A nanobody against a Stappiaceae antibiotic biosynthesis monooxygenase

A methionine on a strand of the target, an antibiotic biosynthesis monooxygenase from Stappiaceae, lay against both CDR2 and CDR3 of the starting nanobody. The site ran from that strand across to neighboring helical residues. Every structure and binding effect described here was computed, and none was measured.

Target sequence: MTTPCLELVVFKVKDRARARIARRAAQDVVRNYEGFLSWSAYEACDDAGLFADVVMWRDLATAKAAGQKVISDPGFKAIMAEIDGLVSMAHYTADRMVEAETSAAA

Starting nanobody: EVQLVESGGGLVQPGGSLTLSCAASGFPIKFLDMAWYRQAPGKKRELVAGVDILGGTNYMDSVKGRFTISRDNAKNSVYLQMNSLRAEDTAVYYCAAKAPFAEEYPYWGQGTLVTVSS

Predicted structure:
């Protein structure tokens, strides 16, 4: 039994249009990495060029291995070149999820 | 491929200062944890100082207050300012790099010799 790992990366990009293209190329290669589950890509609503990535991995070990593998992966070079600065990069496990109650129509 | 080249070593008298440089190529160091190690003759290689991707630093106890690690991501370079040098600081100094969450450093330079002698 594995403990799924959430990787959260928040970063500024040099150019939004180039970064979007580069990010999609990175997703195309990383989706094939061992332990990859999903990559949800976000952009900040009120801060142009601030991006957030939520990547789910089977466990912390596969998340760490992926971090090493991207260093030499040509498919990750373009997004690395567009990142202007890292704001946060860390790994998390789930604590508790609460969903909104489904409202009933009258 | 990450490649690291150290420079700035040499002969210096006790109490002197020296600045070591590590030029990186093949990958931006802004995504790497960087460190300086040293190895004195007949001794095991030991961590001297490290700097992580967020700028956090750490030092071995015997160099605290005397050595300062810094990084310049724009120049893709890492530095070690060594002040108040002692004979015990004589060693080959190595630059090393790793991914931020890796346990070990897979990338190493060739080393630069620092000799502290009267």
């Amino acid at each position: 039994m594995t403990t799924p790992c959430l990787e959260l990366v928040v970063f500024k990009v040099k150019d939004r249009a180039r970064a979007r293209i580069a990010r999609r190329a990175a997703q195309d290669v990383v989706r094939n990495y061992e332990g990859f589950l999903s990559w949800s890509a976000y952009e900040a609503c009120d801060d142009a060029g601030l991006f957030a990535d939520v990547v789910m991995w089977r466990d912390l070990a596969t998340a760490k291995a992926a971090g090493q593998k991207v260093i030499s992966d040509p498919g990750f070079k373009a997004i690395m070149a567009e990142i202007d600065g890292l704001v946060s990069m860390a790994h998390y496990t789930a604590d508790r999820m609460v969903e909104a109650e489904t409202s009933a129509a009258a | 491929e990450v490649q690291l080249v150290e420079s700035g070593g040499g002969l210096v008298q006790p109490g002197g200062s020296l600045t070591l440089s590590c030029a990186a190529s093949g990958f931006p160091i802004k995504f790497l944890d960087m460190a300086w190690y040293r190895q004195a003759p007949g001794k095991k290689r030991e961590l001297v100082a490290g700097v992580d991707i967020l700028g956090g630093t750490n030092y071995m106890d015997s160099v605290k207050g005397r050595f300062t690690i810094s990084r310049d991501n724009a120049k893709n370079s890492v530095y070690l300012q060594m002040n108040s040098l002692r004979a015990e600081d004589t060693a080959v100094y190595y630059c090393a790099a790793k991914a931020p969450f890796a346990e070990e450093y897979p990338y190493w330079g060739q080393g630069t010799l620092v000799t502290v002698s009267s």

Residues are numbered sequentially along each chain, with no antibody scheme. Edits were always to the nanobody, and each candidate was compared with the current lead, initially the starting design.

The first candidate combined F27G in CDR1 with L54I in CDR2. F27 had rested on target I71 and M80, while L54 only grazed target L86. Computed binding went down, and no reliable pose emerged. Removing the ring probably cost hydrophobic contact, though L54I may have contributed.

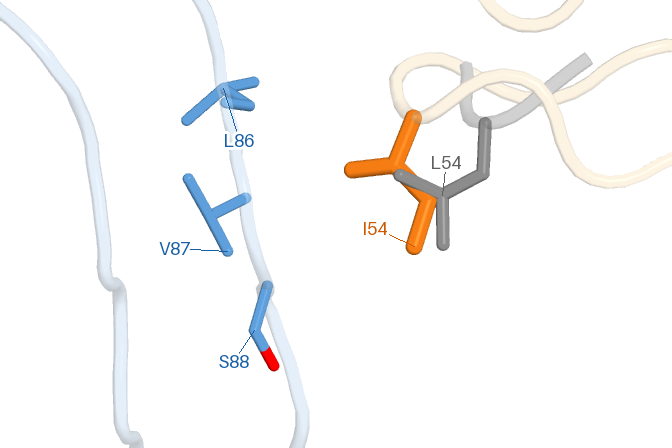
L54I beside target L86, V87 and S88, with the old side chain gray, the new one orange and target residues blue. Each close-up shows one of several predicted models, with close polar atoms joined by dashes; the description keeps to bonds found in a majority of the models.

F27Y added a hydroxyl to the ring on target I71 and M80, and Y107V replaced a CDR3 tyrosine hydrogen-bonded to target Q68. Predicted binding was far weaker, and the nanobody could not be placed with confidence. Burying a hydroxyl among nonpolar groups and losing a hydrogen bond could both have been costly.

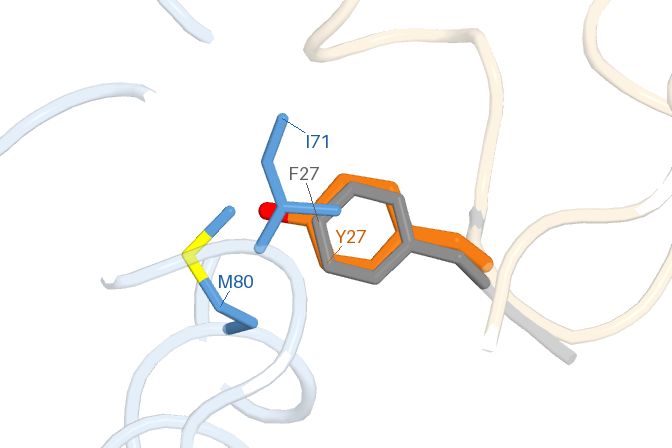
F27Y beside target I71 and M80.

Next came K30R with G56A. In CDR1, K30 had hydrogen-bonded to the backbone of target I83, near the like charge of target K14; G56 in CDR2 had no lasting contact. The calculation disfavored the pair and left the pose uncertain. Arginine presumably preserved the repulsion, but that does not explain a decline.

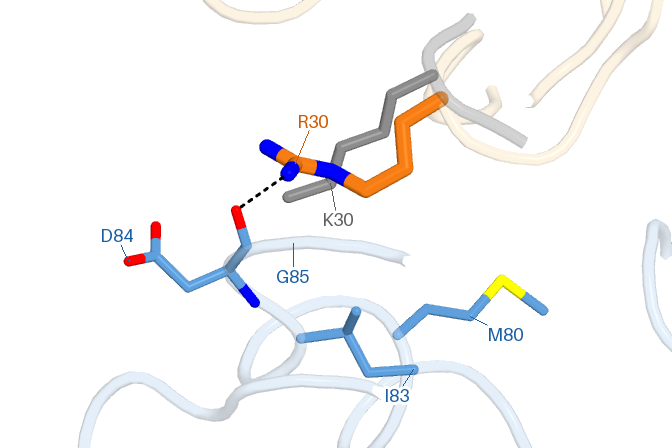
K30R near target M80, I83, D84 and G85.

G26Y, at a CDR1 position without steady contact, was paired with F27Y, over target I71 and M80. This candidate was predicted to bind worse and gave no dependable structure. The hydroxyl at 27 was again a suspect, as was the loss of glycine's flexibility.

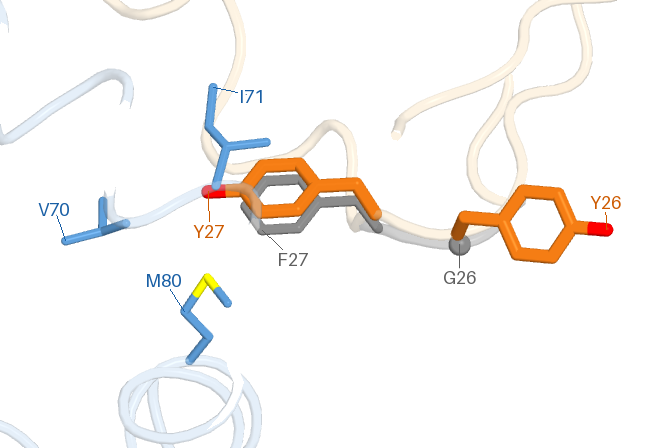
G26Y and F27Y with target V70, I71 and M80.

K30L replaced the lysine bonded to the target I83 backbone, and A99V enlarged a CDR3 alanine lying on target Q68. Computed binding went up, and both edits entered the current lead. L30 packed against target I83, while V99 reached target I71 as well as Q68. Relief of charge repulsion and fuller nonpolar contact were plausible causes, though neither edit was tested alone.

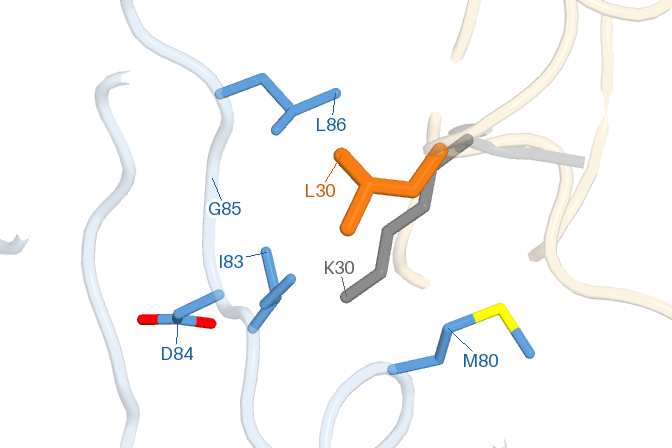
K30L beside target M80, I83 and L86.

G56S changed a position with no regular partner, while F101Y altered the CDR3 ring lying on target K64, M89 and H91. Predicted binding was much weaker. S56 still found no partner, and Y101 kept those neighbors and added target G67. Elsewhere, target L86 lost binder L54 and gained F31. The hydroxyl may have been costly to bury, but the contacts gave no clear explanation.

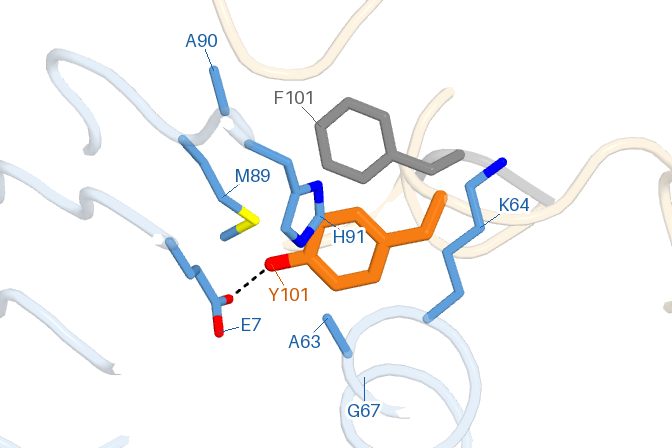
F101Y among target K64, G67, M89 and H91.

L30M and V99L lengthened the side chains on target I83 and on target Q68 and I71, respectively. The calculation disfavored them. M30 added target G85, but L99 lost target I71 and binder F101 lost target K64. Leucine may have fitted the helix less well than the compact valine.

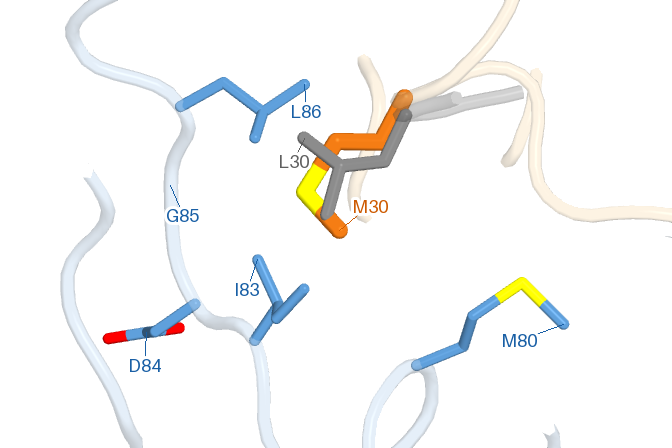
L30M near target I83, G85 and L86.

In CDR2, I53D and L54I were tried together. I53 had touched target L86 and M89, and L54 target L86 and S88. Computed binding fell sharply, with no trustworthy pose. A likely cause was the carboxylate, which is expensive to strip of water against a nonpolar surface.

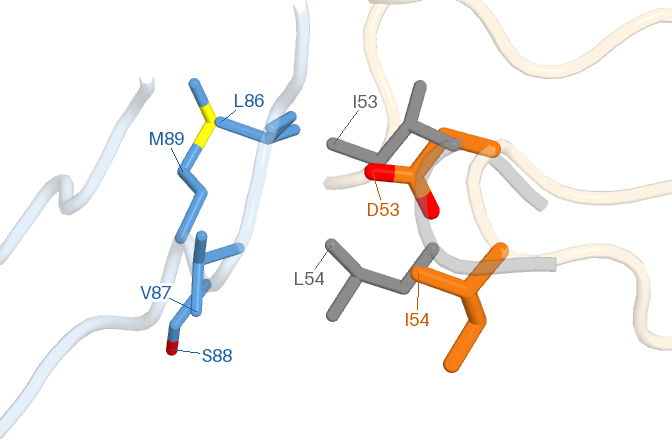
I53D and L54I along target L86 to M89.

F27L replaced the ring on target I71 and M80, and V99I extended the valine on target Q68 and I71. The candidate was predicted to bind far worse, and its placement was unresolved. Changing both residues around target I71 may have spoiled their joint fit.

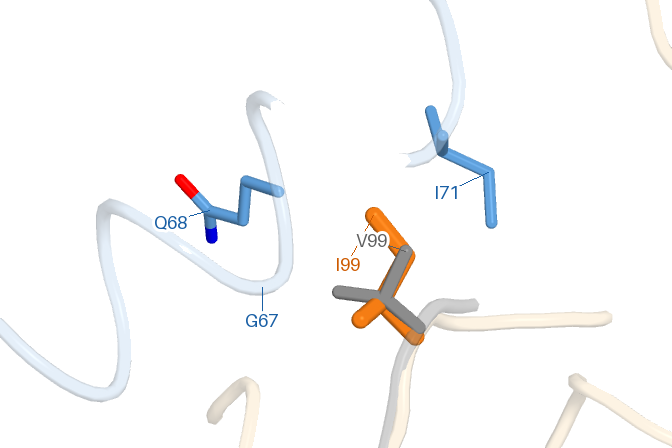
V99I beside target G67, Q68 and I71.

F31W enlarged the CDR1 ring against target M80 and I83, alongside V99L over target Q68 and I71. The calculation strongly disfavored this pair and offered no reliable contacts. Crowding at either position was a possible reason.

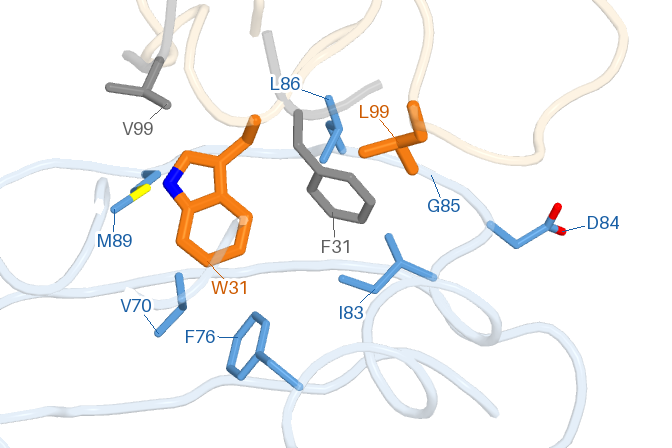
F31W and V99L with target V70, F76, I83, L86 and M89.

I53V trimmed the residue on target L86 and M89, and A102S added a hydroxyl at a CDR3 position lacking steady contact. Predicted binding was stronger, and this candidate became the current lead. V53 kept only target L86, binder P100 now met target M89, and S102 brushed target Q68. The smaller valine may have let CDR3 settle against the strand, although the serine could equally have mattered.

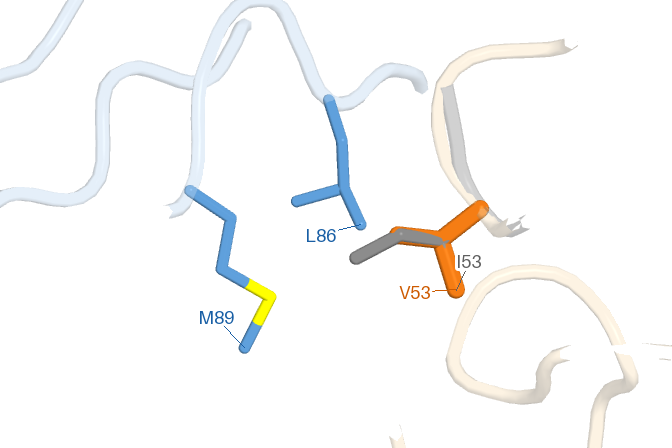
I53V beside target L86 and M89.

L54F put a ring where leucine met target L86 and S88, while V99A restored alanine where valine met target Q68 and I71. Computed binding went down. F54 added target M89, but A99 no longer reached target I71. That loss may have outweighed the new contacts, or the ring may have fitted poorly.

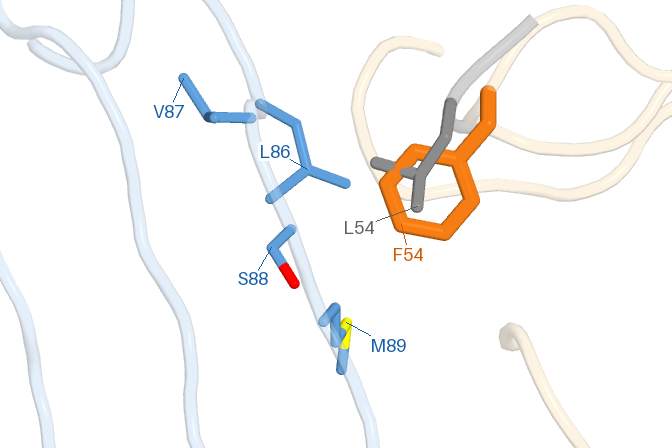
L54F along target L86 to M89.

F27L, over target I71 and M80, was then combined with L30M, over target I83. Predicted binding was essentially unchanged, and the current lead stayed. L27 held target I71 but lost M80, and M30 remained on target I83. Binder F31 gained target I71 and binder S102 hydrogen-bonded to target Q68, perhaps compensating. A ring at 27 therefore seemed dispensable in this setting.

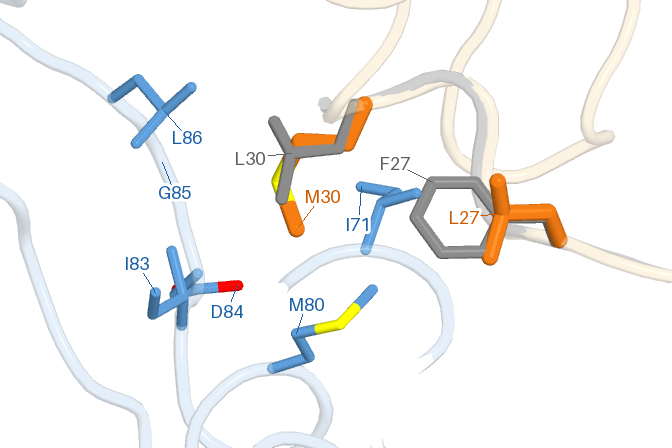
F27L and L30M with target I71, M80 and I83.

F31M removed the ring on target M80 and I83, and L54F replaced the leucine on target L86 and S88. The candidate was predicted to bind much worse. M31 kept target M80 but traded I83 for L86 and M89, and F54 also reached target M89. Flexible methionine may have been a poor substitute for a rigid ring, though F54 could have shared the blame.

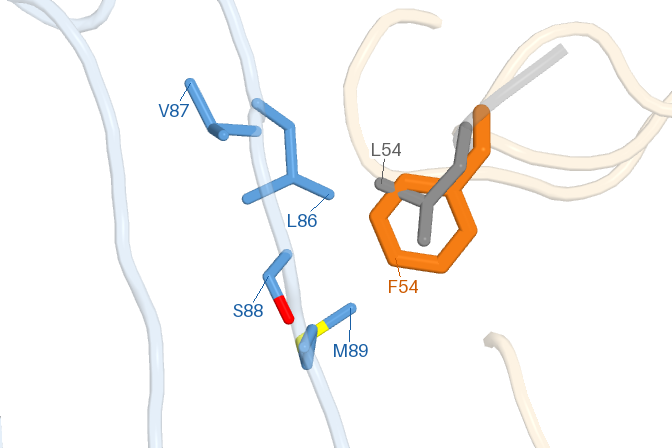
L54F beside target L86, S88 and M89.

F27W and V53F added bulk over target I71 and M80 and over target L86, respectively. Computed binding dropped steeply. W27 extended to target V70 and F76, and F53 to target M89, but binder L54 lost target L86 and S88. The larger rings may have displaced part of CDR2 from the strand.

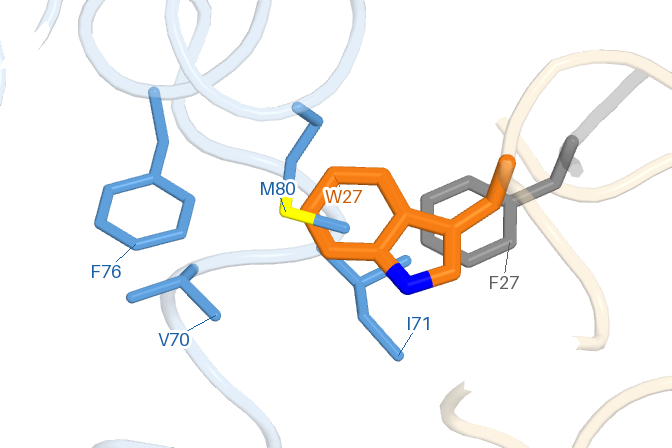
F27W among target V70, I71, F76 and M80.

F27V shrank the residue on target I71 and M80, while V99Y enlarged the one on target Q68 and I71. The calculation strongly disfavored the combination and settled on no credible pose. Valine may have been too short at 27, and tyrosine too large at 99.

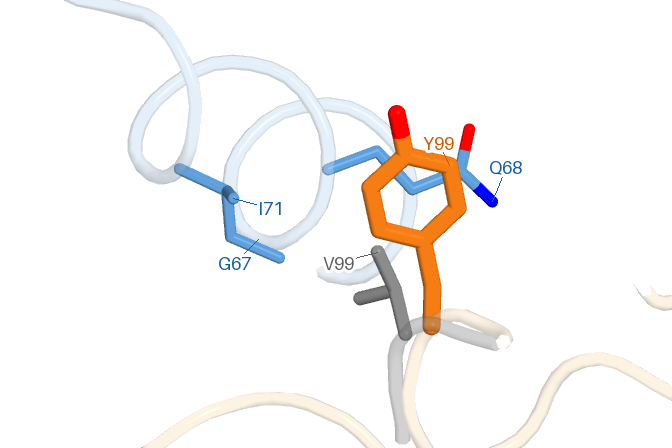
V99Y beside target G67, Q68 and I71.

The best design carried K30L, I53V, A99V and A102S. It was predicted to bind far better than the starting nanobody, with moderate confidence in the modelled interface.

Final sequence: EVQLVESGGGLVQPGGSLTLSCAASGFPILFLDMAWYRQAPGKKRELVAGVDVLGGTNYMDSVKGRFTISRDNAKNSVYLQMNSLRAEDTAVYYCAAKVPFSEEYPYWGQGTLVTVSS

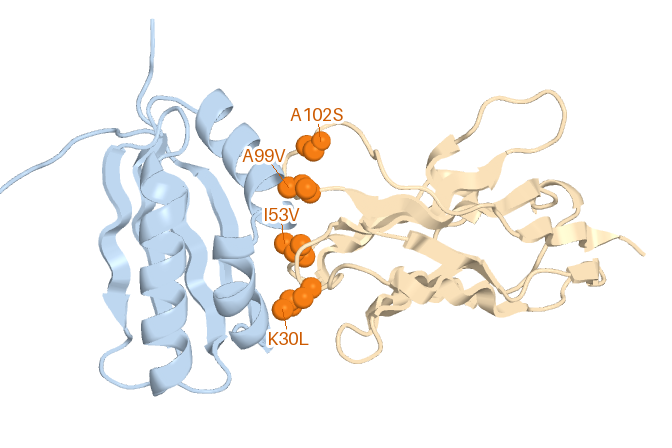
The final complex, with the target pale blue, the binder pale orange and side chains that differ from the start as orange spheres.

Overall, the predictions favored a closely sized, mostly nonpolar binding surface. In CDR1, that meant F27 on target I71 and M80, F31 on target M80 and I83, and an uncharged L30 on target I83; leucine at 27 with methionine at 30 was also tolerated. In CDR2, the aliphatic V53 and L54 covered target L86, with L54 extending to S88. In CDR3, V99 spanned target Q68 and I71, P100 met target M89, and Y107 lay on target I71. Binder F101 rested on target K64, M89 and H91, with a backbone hydrogen bond to K64.

The calculation disfavored candidates with positive charge at binder position 30, negative charge at 53, tyrosine at 27 or 101, tryptophan at 27 or 31, rings at 53 or 54, or any tested replacement of V99. Because edits came in pairs, these single-position preferences remain inferences. Extra contacts from bulkier side chains often accompanied weaker predicted binding, so fit appeared to matter more than size.